Shaping a nanobody against bacterial methionine-tRNA ligase

An arginine on a strand, with a leucine and an aspartate nearby, marks this site on bacterial methionine-tRNA ligase, the enzyme that loads methionine onto its tRNA. Nothing here has been measured: the structures and all changes in binding come from computation.

Target sequence, possibly a single domain: MEPLKPEISYEDFEKVDLRAARILAAEPVPKSSKLVKLRIDIGEERTIVAGIAKDYKPEDLVGKSIVIVANLKPTKLMGVESRGMLLATDAVEGLTLIGFDKPPKTGAKVR

Starting nanobody: DVQLVESGGGLVQPGGSLRLSCAASESLDNINVVAWYRQGPGEQRELVAVIDIDGVKYYADSVKGRFTISRDNAKNMVYLLMSNLRPEDTAVYYCNRGAGGPWGQGTQVTVSS

This is the structural model for those sequences.
Amino acid sequence: MEPLKPEISYEDFEKVDLRAARILAAEPVPKSSKLVKLRIDIGEERTIVAGIAKDYKPEDLVGKSIVIVANLKPTKLMGVESRGMLLATDAVEGLTLIGFDKPPKTGAKVR
Amino acid sequence: DVQLVESGGGLVQPGGSLRLSCAASESLDNINVVAWYRQGPGEQRELVAVIDIDGVKYYADSVKGRFTISRDNAKNMVYLLMSNLRPEDTAVYYCNRGAGGPWGQGTQVTVSS
């Protein structure tokens, strides 16, 4: 079990903008065995890139609701711009996406 | 299990138009996405277009500007209007509810002189 990170204030947590999103499309990133390019709806359409290819096929991702960090600064991964980050477990036995008990409205705040 | 049934395929000349239909066995208000895929001879199945429950749409680059996805909730139907068809659009077309849902038999579209 990994040790916990240092404590943060509530104000620090409030800086992170967590949103419900829906995957509209998923495709492999060329020359990468780990990355999947996702088109998502968070109340608007955007692209993110996630290292989930070993655990999920693209066809199995379309339509899923996920949690994203919506306000990360954009970055490029293997030449693809990513505007946000999905949340998932990072376990030895495999990665699993964080989802919802009931279907959320896209763009709903998560807190 | 939601059942989605494809229809409306056929033979069409290059530059022609065709409208595919996807009939749902339950209300579209209960289906997060409906996606159209296609599979050409000897090829892997590829995503063509998606419409979600909120009406947000996605198109693959190869069909942008030529294909239009739409939904009619009253009829429980999703449509794919294909315009300016090309020989490379020849494929079996499938509609699917996503997330690894079941695949139907598909509907054949053939674009040839």

Numbering runs straight along each chain, with no antibody scheme. At the start, the binder's CDR2 lies against target R22, L24, A25, R39 and D41. CDR1 meets target R22, V62 and G63, CDR3 hydrogen bonds to V62, and the framework reaches A25 and the helical E59. Each candidate is made from the current lead and compared with it.

Candidate 1 swaps K to I at position 57 in CDR2, where the lysine grazes target E45. Is this predicted to weaken or strengthen binding?

Result: Neither, and the starting design stays. Isoleucine grazes E45 too, so the positive charge probably contributes little.

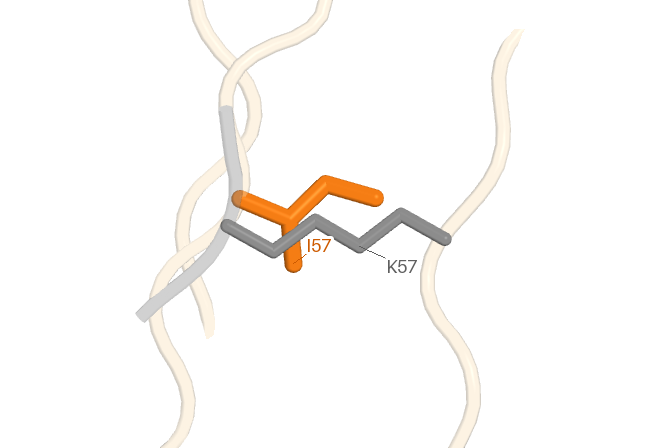
K to I at position 57, with no target residue near enough to draw; close-ups show old side chains in gray, new ones in orange and target residues in blue. Only one of the repeated predictions is pictured each time, with dashes for its possible hydrogen bonds; the text goes by what most predictions agree on, which may be fewer bonds.

Candidate 2 swaps Y to G at position 58 in CDR2, where the tyrosine rests on target A25 and R39. Could this boost predicted binding?

Result: No, it falls sharply, and the swap is dropped. No reliable pose emerges. Glycine likely removes a broad packing surface and loosens the backbone.

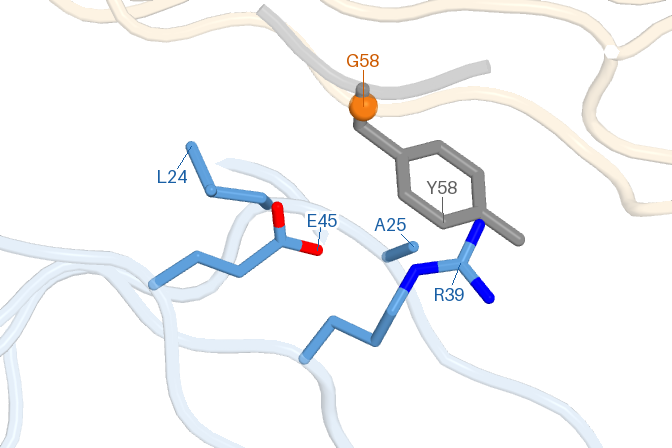
Y to G at position 58, with target L24, A25, R39 and E45.

Say we swap A to K at position 99 in CDR3, whose backbone hydrogen bonds to that of target V62. Does the model expect gain, loss or no real change?

Result: Gain, and K99 enters the current lead. The backbone bond survives, and the lysine packs on target K64. Binder G100 gains a backbone bond to target E59, while binder V33 loses touch with V62. Two lysines might repel, but their long hydrocarbon stems can pack together, which may help seat the loop.

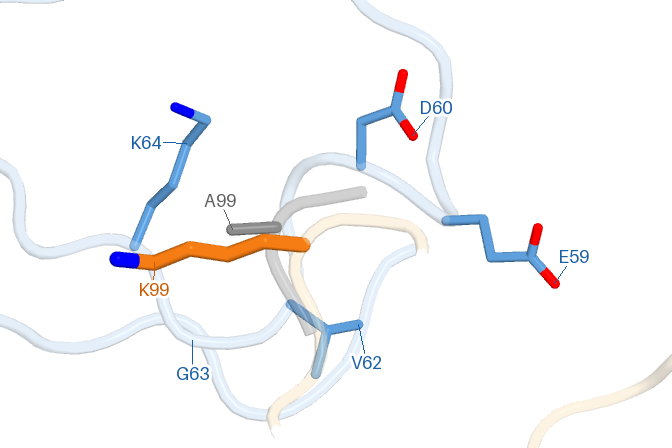
A to K at position 99, with target E59, D60, V62, G63 and K64.

Candidate 4 swaps N to R at position 32, D to L at 54 and R to N at 97. N32 brushes target R22, and R97 brushes target V62. D54 forms a salt bridge with target R22 and a hydrogen bond to T106, close to the like-charged D41. Any predicted benefit?

Result: None. It is a large liability, with no dependable pose, and is discarded. Losing an acid and adding an arginine near target R22 may hurt, but the swaps cannot be separated.

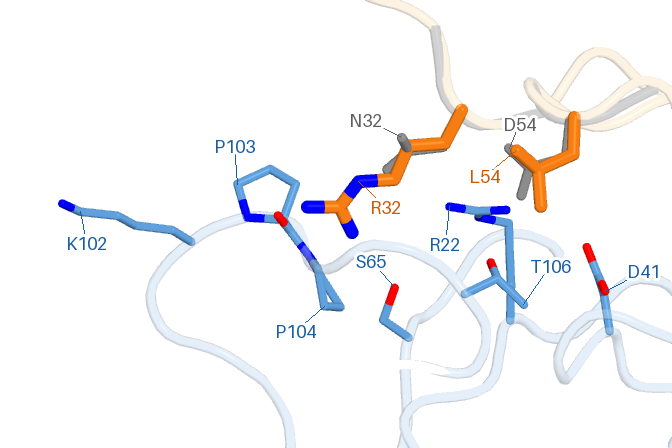
D to L at 54 and N to R at 32, laid onto the earlier pose near target R22, D41 and T106.

Candidate 5 swaps A to Y at position 35, D to G at 54 and G to K at 98. A35 and G98 lightly touch target V62, and D54 pairs with target R22. Is it predicted to bind better or worse than the current lead?

Result: Much worse, so the lead stands. The model cannot place this binder confidently. Two larger side chains may crowd V62 just as the salt bridge disappears.

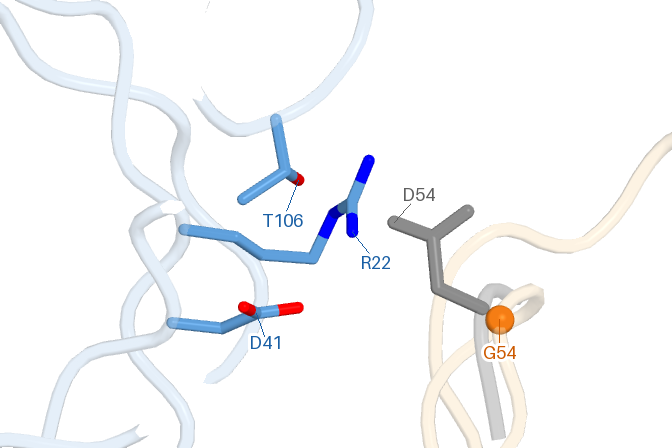
D to G at 54, laid onto the earlier pose with target R22, D41 and T106.

Candidate 6 swaps G to D at position 55, a CDR2 residue with no lasting target contact. Does predicted binding weaken or strengthen?

Result: It holds steady, and G55 is kept. The aspartate finds no regular partner either, which probably explains the tolerance.

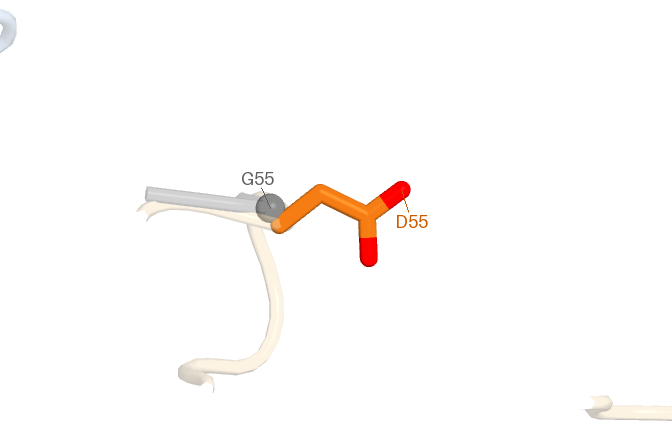
G to D at position 55, with no target residue close enough to draw.

Candidate 7 swaps G to R at position 100, where the CDR3 backbone bonds to that of target E59. Could this improve binding?

Result: No, a steep drop is predicted, and the glycine stays. No convincing pose remains. Arginine looks like a match for the acidic E59, but the loop may need glycine's small size or backbone freedom.

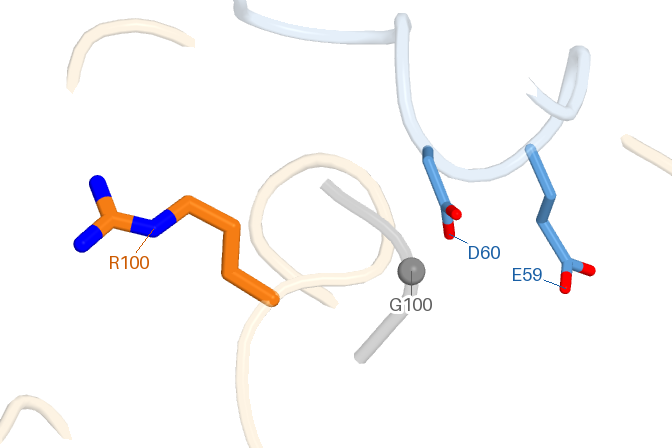
G to R at position 100, laid onto the earlier pose with target E59 and D60.

Say we swap D to W at position 52, D to G at 54 and Y to W at 58. Both aspartates form salt bridges with target R22 near D41, D52 also packs on L24, and Y58 covers A25 and R39. Predicted gain, loss or no real change?

Result: A large loss, and nothing carries forward. The pose becomes uncertain. Removing both salt bridges while adding bulk at 52 is a plausible cause, though no swap is isolated.

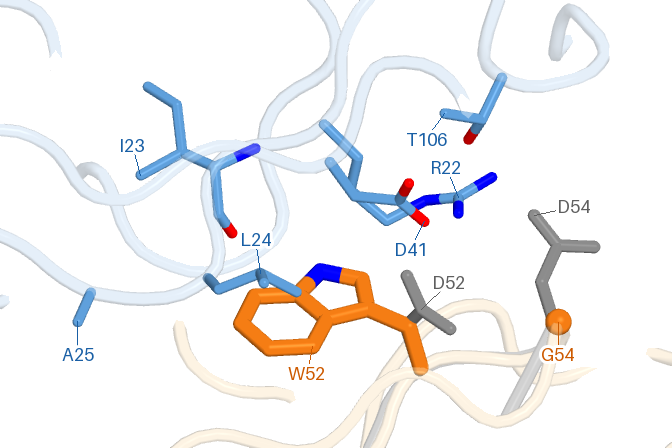
D to W at 52 and D to G at 54, laid onto the earlier pose near target R22, L24 and D41.

Candidate 9 swaps D to E at position 52, Y to Q at 58 and G to A at 98. The old residues meet target R22 and L24, A25 and R39, and marginally V62, respectively. Any computed benefit?

Result: None. It does far worse, yields no trustworthy pose and is set aside. Keeping the charge at 52 does not save this combination; glutamate's extra length or the lost ring at 58 could be responsible.

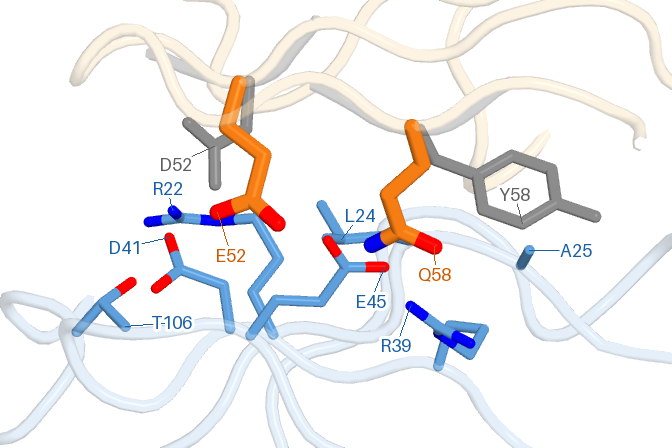
D to E at 52 and Y to Q at 58, laid onto the earlier pose near target R22, L24, A25 and R39.

Candidate 10 swaps V to I at position 50, D to G at 52 and I to L at 53. V50 and D52 pack on target L24, D52 pairs with R22, and I53 skims R22. Better or worse in the model?

Result: Far worse, with no settled pose, so the lead is unchanged. Glycine at 52 is the most drastic swap, but the other two could also disturb CDR2.

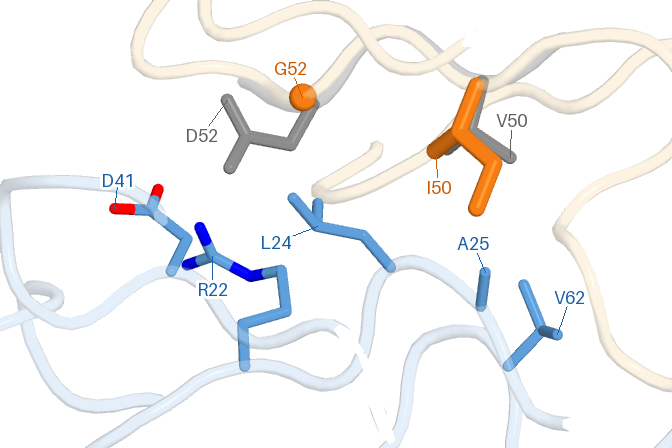
D to G at 52 and V to I at 50, laid onto the earlier pose near target R22, L24 and D41.

Candidate 11 swaps V to N at position 56, K to Y at 57 and Y to W at 58. V56 packs on target D41, K57 grazes E45, and Y58 lies on A25 and R39. Should we expect weaker or stronger binding?

Result: About the same, and the swaps are not adopted. N56 packs on target L24 and hydrogen bonds to D41, while Y57 still only grazes E45. W58 keeps the tyrosine's contacts and adds E27. Another aromatic ring seems acceptable at 58, though the extra contacts bring no net gain.

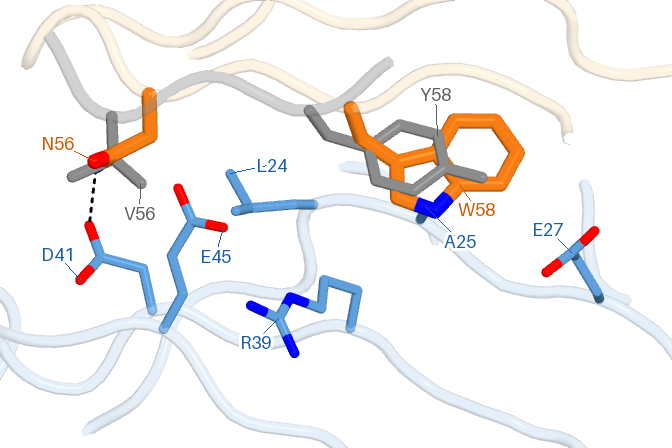
Y to W at 58 and V to N at 56, with target L24, A25, E27, R39, D41 and E45.

Candidate 12 swaps N to L at position 32, D to Y at 52 and D to E at 54. N32 brushes target R22, and both aspartates pair with it. Could these raise predicted affinity?

Result: No, it drops heavily, and the candidate is rejected. The complex cannot be modelled with confidence. Bulk at 52 is again a suspect, though the companion swaps cloud the cause.

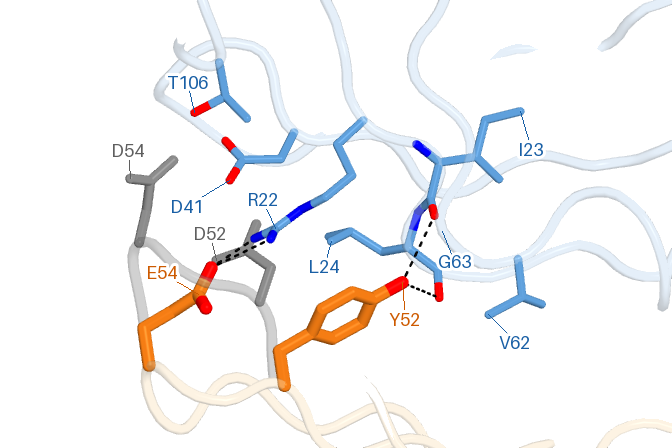
D to Y at 52 and D to E at 54, near target R22, L24, D41 and T106.

Say we swap V to N at position 33 in CDR1, where the valine packs on target R22 and G63. Is the forecast gain, loss or no real change?

Result: A large loss, so V33 stays. No credible pose is found. A polar amide probably suits this close packing less well than a branched, nonpolar side chain.

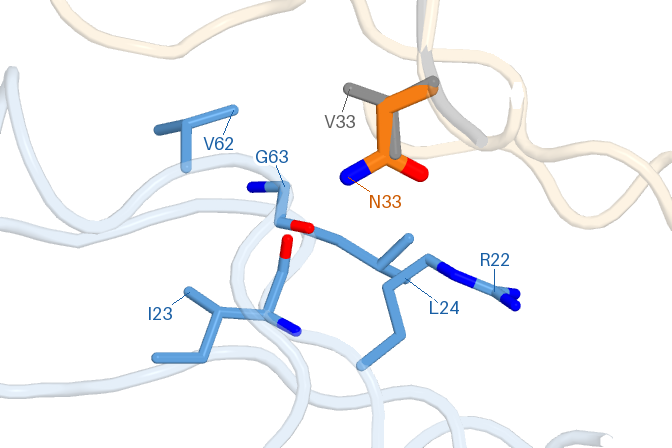
V to N at position 33, laid onto the earlier pose near target R22, V62 and G63.

Candidate 14 swaps only D to Y at position 52, whose aspartate pairs with target R22 and packs on L24. Any predicted benefit?

Result: None. This swap alone does great harm, leaves the pose unresolved and is dropped. The ring may be too large, though the lost charge could also count.

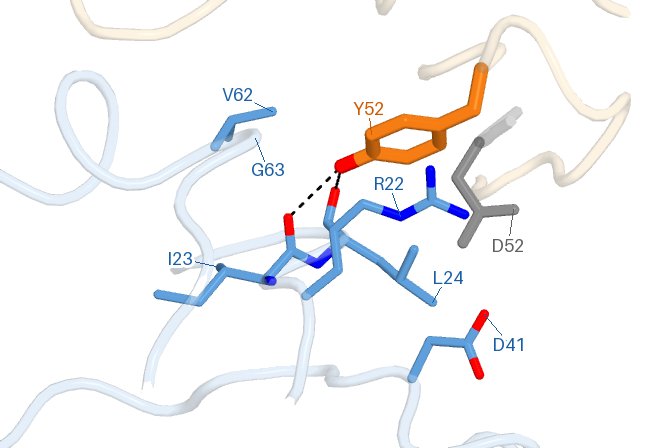
D to Y at position 52, near target R22, L24 and D41.

Candidate 15 swaps N to E at position 32, D to R at 52 and K to H at 57. N32 skims target R22, D52 pairs with it, and K57 skims target E45. Is modelled binding better or worse?

Result: Much worse, without a reliable pose, and the lead stands. A long, positive residue at 52 could crowd and repel R22, although it is not tested alone.

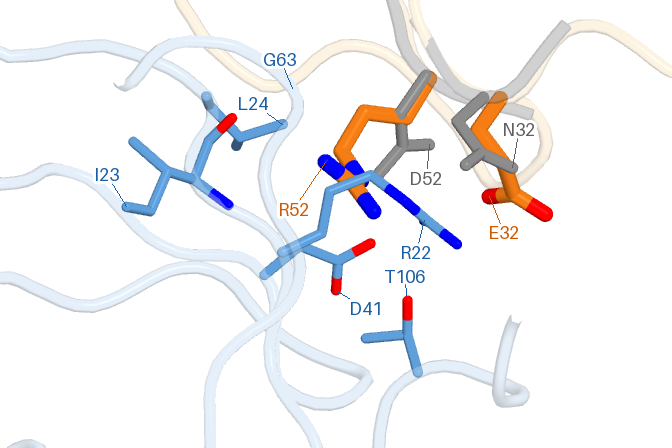
D to R at 52 and N to E at 32, laid onto the earlier pose near target R22, L24 and D41.

Candidate 16 swaps D to E at position 29, N to I at 32 and D to T at 52. D29 has no stable contact, N32 brushes target R22, and D52 bridges to R22 and packs on L24 near D41. Does predicted binding weaken or strengthen?

Result: It strengthens, and all three swaps join the current lead. I32 packs on target R22, T52 only skims R22 and L24, and E29 stays clear. Binder V56 and Y58 gain packing on L24. Binder D54 loses both its salt bridge and its closeness to D41. Added packing and less repulsion from D41 may outweigh the two lost bridges, but no single swap can take the credit.

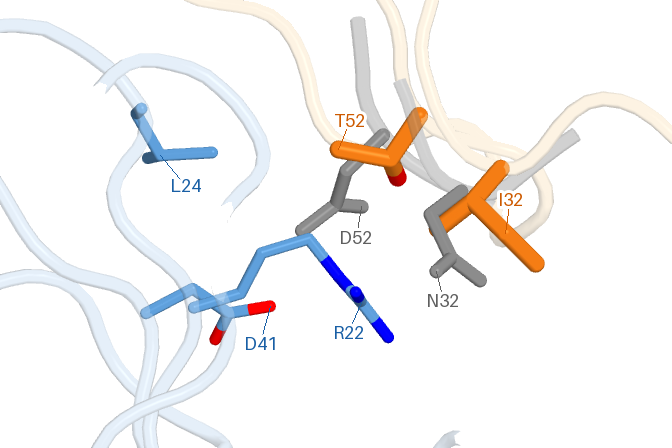
D to T at 52 and N to I at 32, with target R22, L24 and D41.

Candidate 17 swaps K to I at position 57 in this new lead, where the lysine still grazes target E45. Could it boost binding here?

Result: No, predicted binding stays level, and K57 remains. Isoleucine makes the same faint contact, consistent with a position at the edge of the interface.

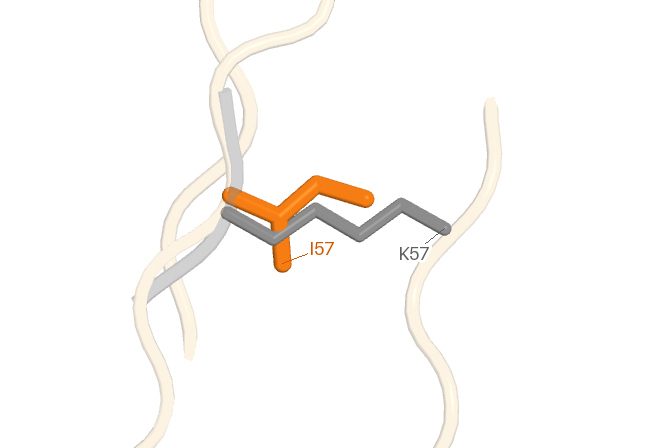
K to I at position 57, with no target residue near enough to draw.

Say we swap I to F at position 32, Y to I at 58 and K to R at 99. I32 packs on target R22, and Y58 on L24, A25 and R39. K99 bonds to the target's V62 backbone and packs on G63 and K64. Predicted gain, loss or no real change?

Result: A large loss, with no confident placement, so the lead holds. Removing the ring at 58 fits the earlier pattern, but either other swap may contribute.

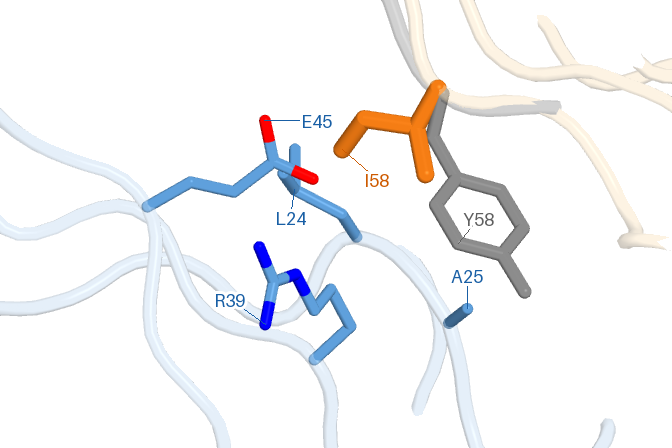
Y to I at 58, laid onto the earlier pose with target L24, A25, R39 and E45.

The best design overall is candidate 16, which differs from the start by E29, I32, T52 and K99. It is predicted to bind far better than the starting nanobody, with moderate confidence in the modelled interface.

Final sequence: DVQLVESGGGLVQPGGSLRLSCAASESLENIIVVAWYRQGPGEQRELVAVITIDGVKYYADSVKGRFTISRDNAKNMVYLLMSNLRPEDTAVYYCNRGKGGPWGQGTQVTVSS

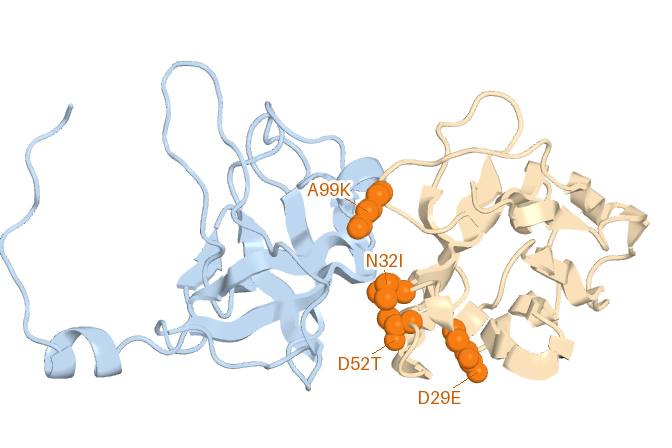
The final complex, with the target pale blue, the binder pale orange and the changed side chains as orange spheres.

Against this target, the predictions favor close packing and backbone hydrogen bonds. Binder position 58 wants an aromatic ring over target A25 and R39, with V56 alongside on L24 and D41. Around target R22 and G63, the favored arrangement is branched, nonpolar I32 and V33 with a compact T52, though I32 and T52 are supported only in combination. Salt bridges to R22 appear dispensable in that setting.

In CDR3, the predictions favor K99 against target K64 and glycine at 100, with backbone bonds to V62 and E59. The untested framework residues complete the interface: binder R45 and W103 on target E59, and L47 on A25. Binder positions 55 and 57 tolerate the swaps tried. The changes to avoid are losing the ring at 58, asparagine at 33, arginine at 100, and tyrosine or probably any bulky residue at 52.